Engineer: The target is a response regulator from Pseudomonadota, possibly just one domain of it: MTTSVGSHLHTHAHLDGTLSVGLPYARFFKTPIRKPVPQSEDALAAAQSRPLRVLLVEDSALIRRHLVALIEDTEGVTVSGEVDTEADAIAALQRDDFDAAVVDLQLREGSGFGVLQHLKANRPDVLAIVLTNSNTSAMRSRSMALGAHHFLDKSSEFDCVGELLEAMRKP

The starting binder is a nanobody, numbered sequentially along its chain: QVQLVESGGGLVQAGGSLRLSCAASGSDLSKSITGWYRQAPGKQRELVAAIFGSGGTLYADSVKGRFTLSRDNAKNTVYLQMNSLKPEDTAVYYCNVYDGREYWGQGTQVTVSS

How does it sit?

Analyst: Every structure and outcome here is computed, not measured. The nanobody's framework residues Tyr37 and Leu47 lie against the target helix bearing Leu62 and His66, and its Lys64 forms a salt bridge with target Asp73. CDR2 covers target Leu70, Phe158 and Asp159, CDR1 also touches Phe158, and CDR3 reaches the target loops at Asn133 and Ser155.

Engineer: What does Y98M in CDR3 do?

Analyst: The binder's Tyr98 packs against target Ile63 and Lys154 and hydrogen-bonds to Asn133. Replacing it is predicted to be very harmful, and the variant has no reliable pose. Methionine lacks both the ring and the hydroxyl, and either could matter.

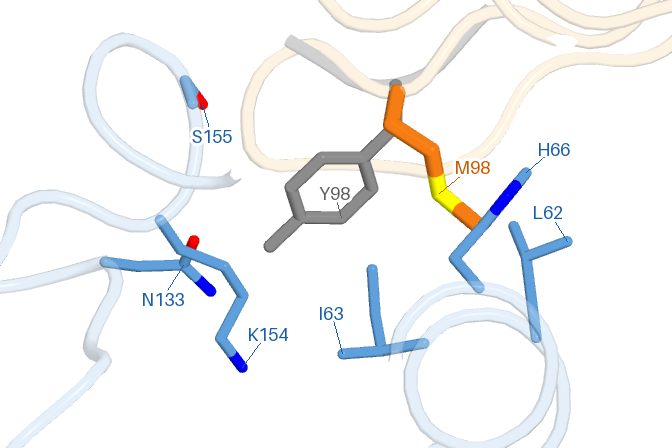
Y98M near target Ile63, Asn133 and Lys154, with the old side chain gray, the new one orange and target residues blue. These views use one predicted model apiece and draw its polar contacts as dashes; some don't hold up in repeat predictions, and the text doesn't count them.

Engineer: And S54Q with E102M?

Analyst: Ser54 in CDR2 hydrogen-bonds to target Asp159, while Glu102 in CDR3 rests on target Leu62. The pair is predicted to diminish binding sharply. With no trustworthy pose, I can't tell which mutation is responsible.

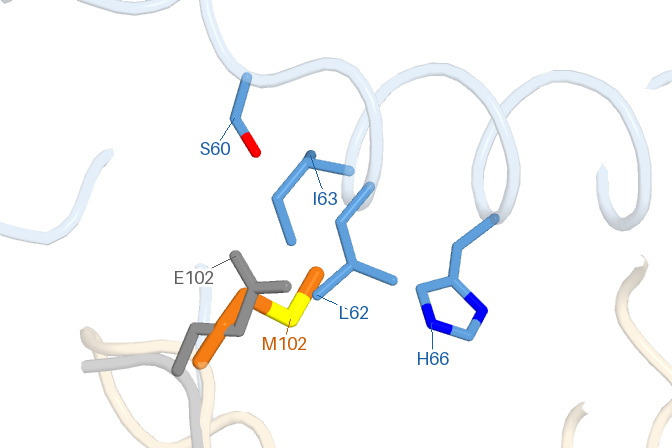
E102M beside target Ser60, Leu62 and Ile63.

Engineer: What about K31Y in CDR1 and D99E in CDR3?

Analyst: Both original residues only graze target Ser155. The variant is predicted to be harmless, with no real gain, so the starting design remains the parent. The pose shifts, Tyr31 still skims Ser155, and Glu99 has no lasting contact. These side chains seem peripheral.

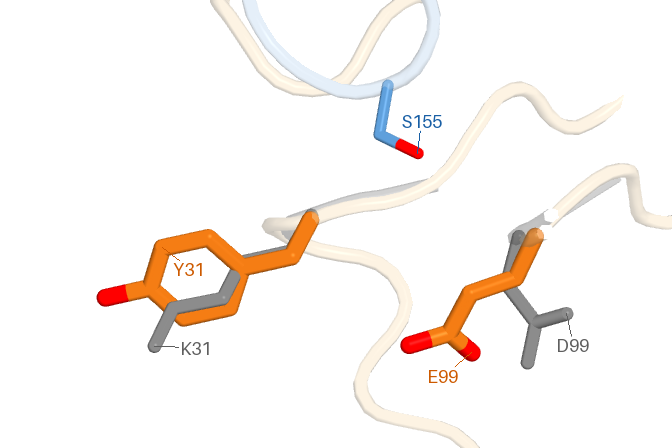
D99E and K31Y near target Ser155.

Engineer: Suppose we combine T57K and N96L.

Analyst: Thr57 in CDR2 makes no consistent contact, and Asn96 in CDR3 lies against target Leu62. Together the mutations are predicted to boost binding, and this variant becomes the parent. The pose adjusts, with Leu96 on Leu62 and Lys57 still free. Leucine plausibly suits that hydrophobic neighbor better than a polar amide does, though the two mutations can't be separated.

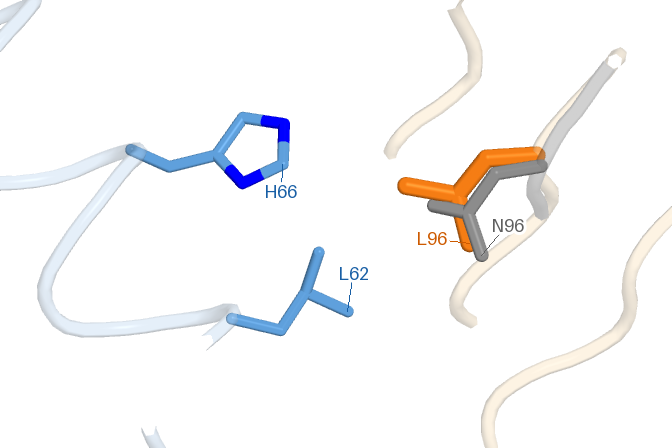
N96L beside target Leu62 and His66.

Engineer: What if K57T restores the threonine, alongside Y98I?

Analyst: Lys57 has no regular partner, whereas Tyr98 still meets target Ile63, Lys154 and Asn133. This is predicted to be severely harmful, and no dependable pose emerges. I suspect the tyrosine's loss, given Y98M, but the reversion may contribute.

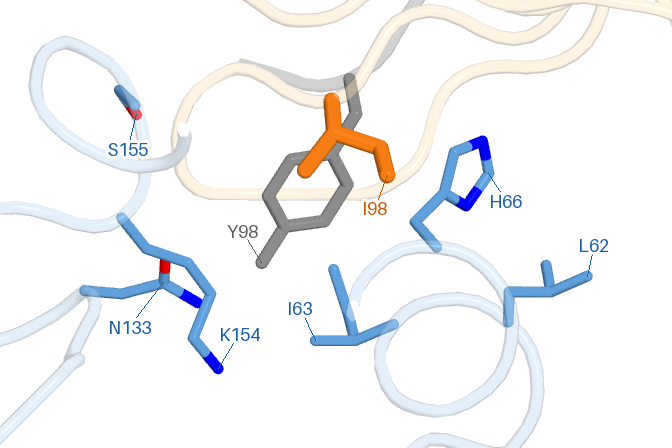
Y98I among target Ile63, Asn133 and Lys154.

Engineer: How do F52R and G56Y fare in CDR2?

Analyst: Phe52 packs against target Leu70, Phe158 and Asp159, and Gly56 brushes Asp159. The variant is predicted to diminish binding greatly. In a shifted pose, Arg52 gains a salt bridge to Asp159 and a hydrogen bond to target His66 but leaves Leu70, while Tyr56 finds no stable partner. The binder's Tyr37 loses His66, and its Lys64 loses Asp73. The new polar contacts may be poor compensation for an aromatic ring on a hydrophobic patch, although Tyr56 could share the blame.

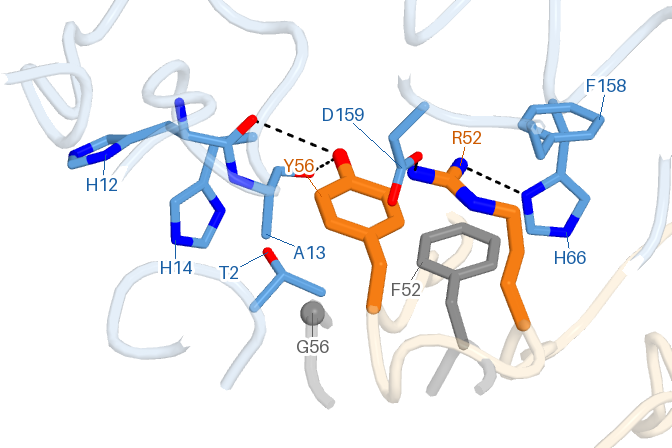
F52R and G56Y with target His66, Phe158 and Asp159.

Engineer: Take A50V in CDR2 with D99H.

Analyst: Ala50 lightly touches target His66, and in this parent the backbone of Asp99 hydrogen-bonds to target Ser155. The mutations are predicted to leave binding about the same, so the parent stays. Val50 remains at the edge of His66 and His99 only grazes Ser155. The binder's Gly100 gains a backbone hydrogen bond to target Asn133, perhaps offsetting the lost one.

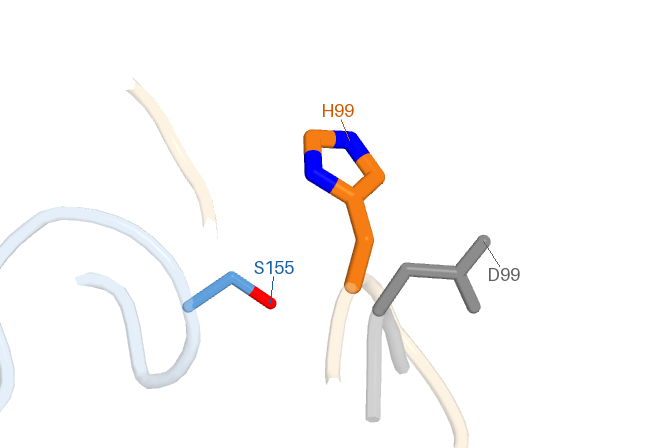
D99H near target Ser155.

Engineer: What happens with K57S and G100S?

Analyst: Lys57 holds no steady contact, while the backbone of Gly100 in CDR3 hydrogen-bonds to target Ser155. The combination is predicted to be harmful. The pose moves, Ser57 brushes target Leu23, and Ser100 skims Asn133 without the Ser155 bond. Glycine may allow a loop shape that serine disfavors, though the lysine is gone too.

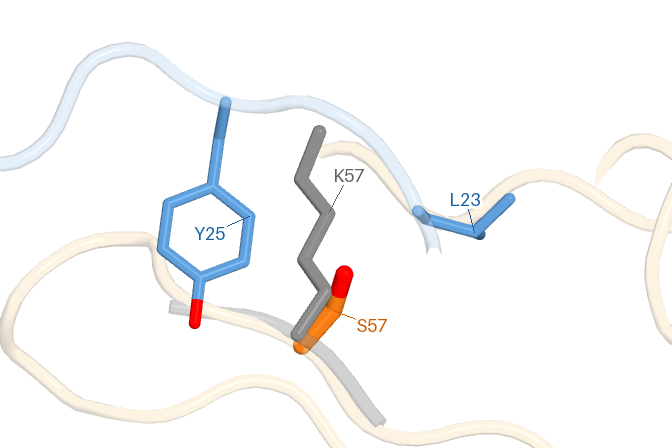
K57S near target Leu23 and Tyr25.

Engineer: And G56P with K57A?

Analyst: Gly56 just reaches target Asp159, and Lys57 is unengaged. These mutations are predicted to diminish binding drastically, leaving no credible pose. Such sparse contacts don't explain it, but proline could distort the CDR2 turn.

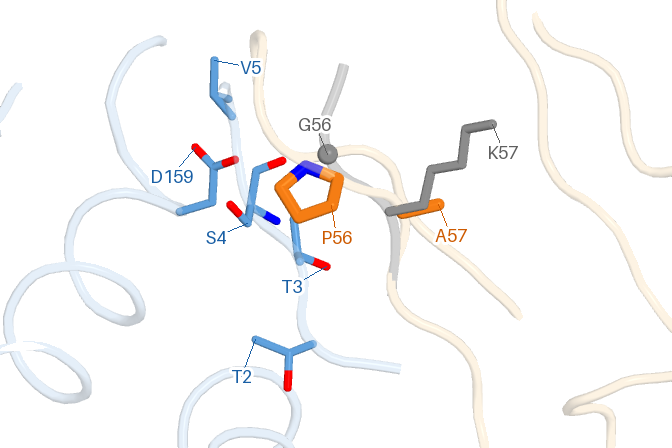
G56P and K57A with target Thr2 through Val5 and Asp159.

Engineer: What does S54M do alone?

Analyst: It replaces the serine that hydrogen-bonds to target Asp159. The mutation is predicted to be helpful and is carried forward. As the pose shifts, Met54 packs against Asp159 and Cys160, the binder's Gly56 makes a backbone hydrogen bond to Asp159, and its Tyr98 adds contact with target Ser155. The longer, nonpolar side chain probably covers more surface while the backbone takes over the polar role.

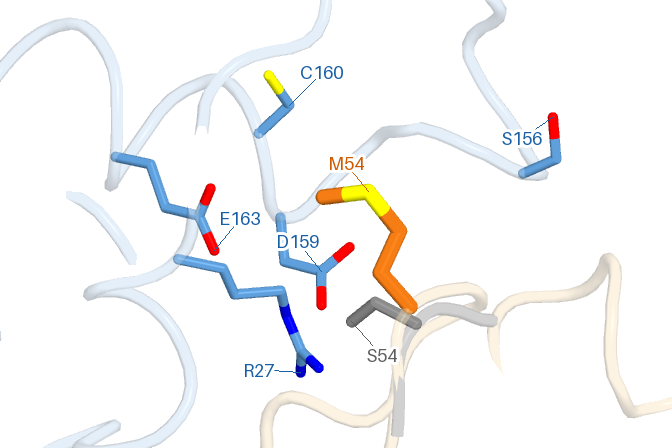
S54M near target Asp159, Cys160 and Glu163.

Engineer: How about A50P with R101G?

Analyst: Ala50 is in marginal contact with target His66, and Arg101 in CDR3 has no lasting partner. This variant is predicted to boost binding, making it the new parent. The pose shifts so that Pro50 and the binder's Phe52 both pack on His66, and Met54 extends to target Glu157. Gly101 stays clear. Proline's ring may fit the histidine better than alanine or valine does, but removing the arginine could also help.

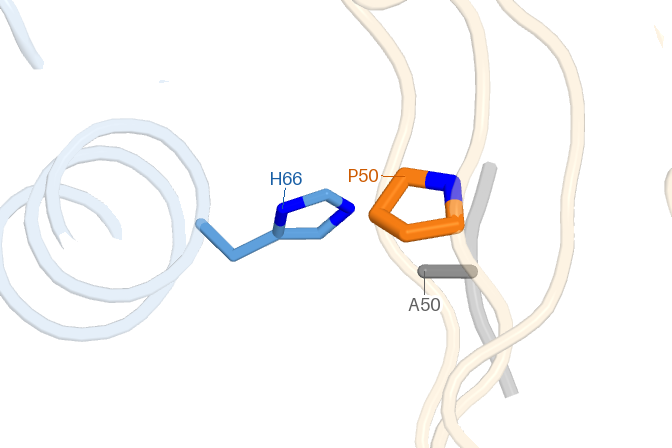
A50P beside target His66.

Engineer: What about L58P in CDR2?

Analyst: Leu58 lies across target Ala69, Leu70 and Asp73. Proline here is predicted to be highly harmful. The nanobody adopts a different pose, in which Pro58 holds no consistent contact. It likely both removes the leucine's packing and disturbs the strand.

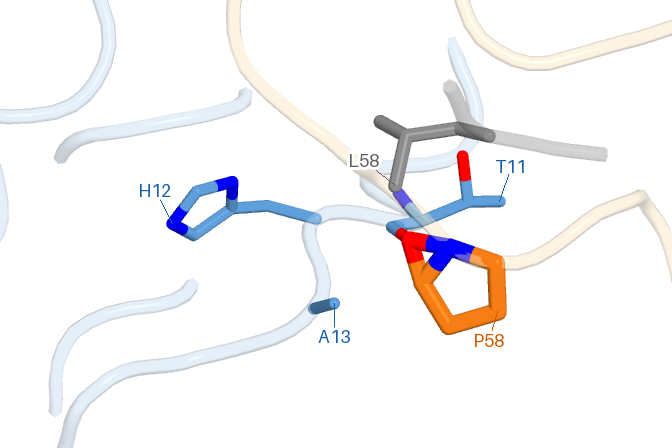
L58P with target Thr11, His12 and Ala13.

Engineer: And L96Y?

Analyst: Leu96 sits on target Leu62. Tyrosine is predicted to be harmless but about equal, so the parent keeps leucine. With a shift in pose, Tyr96 packs on and hydrogen-bonds to target His66, while the binder's Tyr98 picks up Leu62. It looks like an even exchange of contacts.

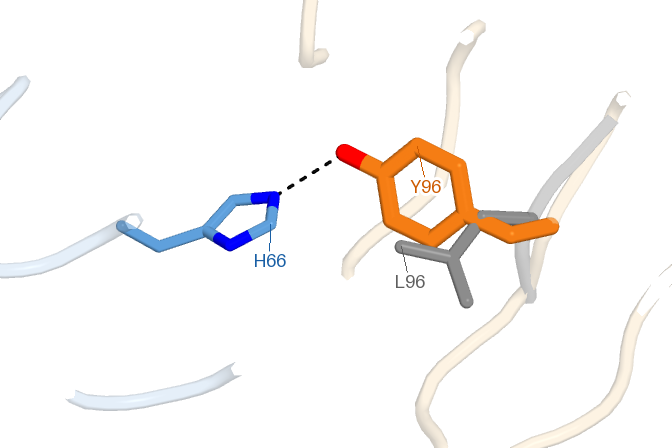
L96Y beside target His66.

Engineer: What comes of F52L?

Analyst: Phe52 now touches target His66, Leu70, Phe158 and Asp159. Leucine is predicted to diminish binding steeply. Leu52 keeps the other partners but loses His66. The pose shifts, and the binder's Lys31 loses a backbone hydrogen bond to target Ser155, although its Lys64 regains the Asp73 salt bridge. Hydrophobicity alone seems insufficient, so the ring's size and flatness probably count.

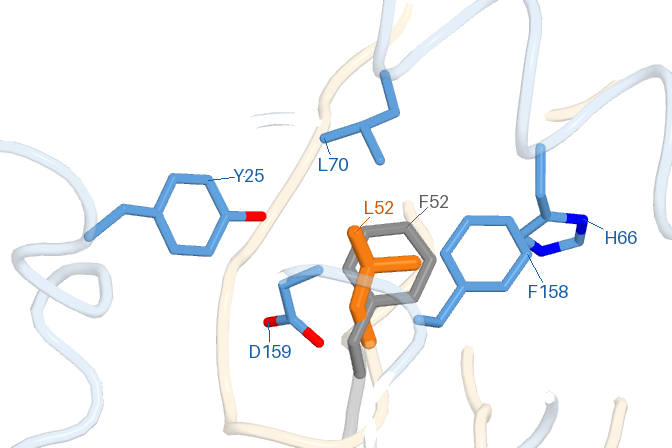
F52L among target His66, Leu70, Phe158 and Asp159.

Engineer: Consider I33L in CDR1 with L58S.

Analyst: Ile33 packs against target His66 and Phe158, and Leu58 against Ala69, Leu70 and Asp73. The pair is predicted to be harmful. Leu33 keeps its partners, while Ser58 trades its packing for a hydrogen bond to Asp73. In the shifted pose, the binder's Pro50 leaves His66, and its Lys31 and Tyr98 leave target Ser155, despite some new contacts elsewhere. Losing Leu58 is a plausible cause, though neither mutation appears alone.

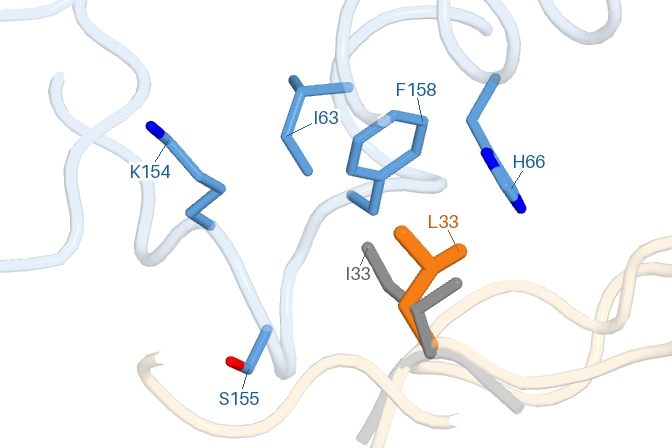
I33L near target His66 and Phe158.

Engineer: What about Y98S?

Analyst: Tyr98 spans target Ile63, Lys154 and Ser155 and hydrogen-bonds to Asn133. Serine is predicted to diminish binding heavily. Ser98 only grazes Ile63 and Ser155, and as the pose moves, the binder's Lys31 and Pro50 lose their holds on the target. A hydroxyl is apparently of little use without the ring's reach and bulk.

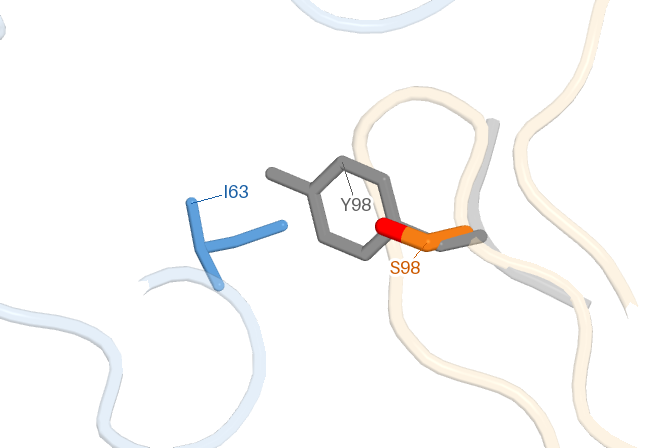
Y98S near target Ile63.

Engineer: Which design comes out best overall?

Analyst: The one carrying A50P, S54M, T57K, N96L and R101G. It is predicted to bind far better than the start, with a confidently modelled interface. Its sequence is: QVQLVESGGGLVQAGGSLRLSCAASGSDLSKSITGWYRQAPGKQRELVAPIFGMGGKLYADSVKGRFTLSRDNAKNTVYLQMNSLKPEDTAVYYCLVYDGGEYWGQGTQVTVSS

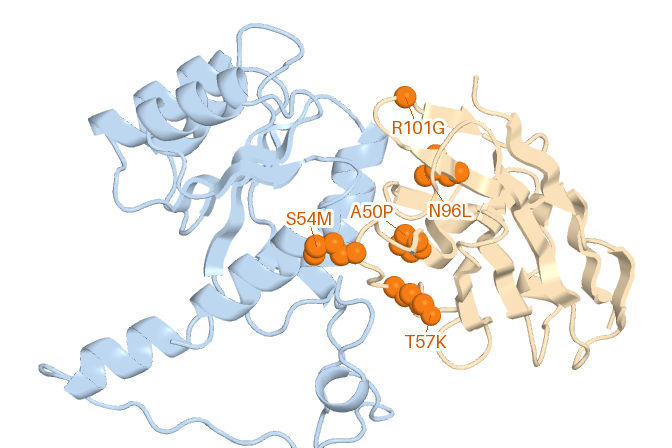
The final complex, with the target pale blue, the binder pale orange and side chains that differ from the start as orange spheres.

Engineer: So what does this target want from a binder?

Analyst: The predictions favor aromatic rings at two binder positions: Tyr98, linking target Ile63 to the Asn133 and Lys154 loops, and Phe52, spanning target His66, Leu70 and Phe158. Around them they favor nonpolar packing, with Met54 on target Asp159 and Cys160, Leu58 on Ala69 and Leu70, and leucine or tyrosine at binder position 96, near target Leu62 and His66. The binder's Ile33, Tyr37, Leu47 and Pro50 surround His66, although the proline's benefit is known only together with R101G.

They disfavor non-aromatic replacements at binder positions 52 and 98, and proline at 58. Trading packing for a polar contact fares poorly in the paired variants involving 52 and 58. On weaker evidence, also from pairs, they favor keeping the binder's Gly56, Lys57 and Gly100, while positions 31 and 99 appear more tolerant.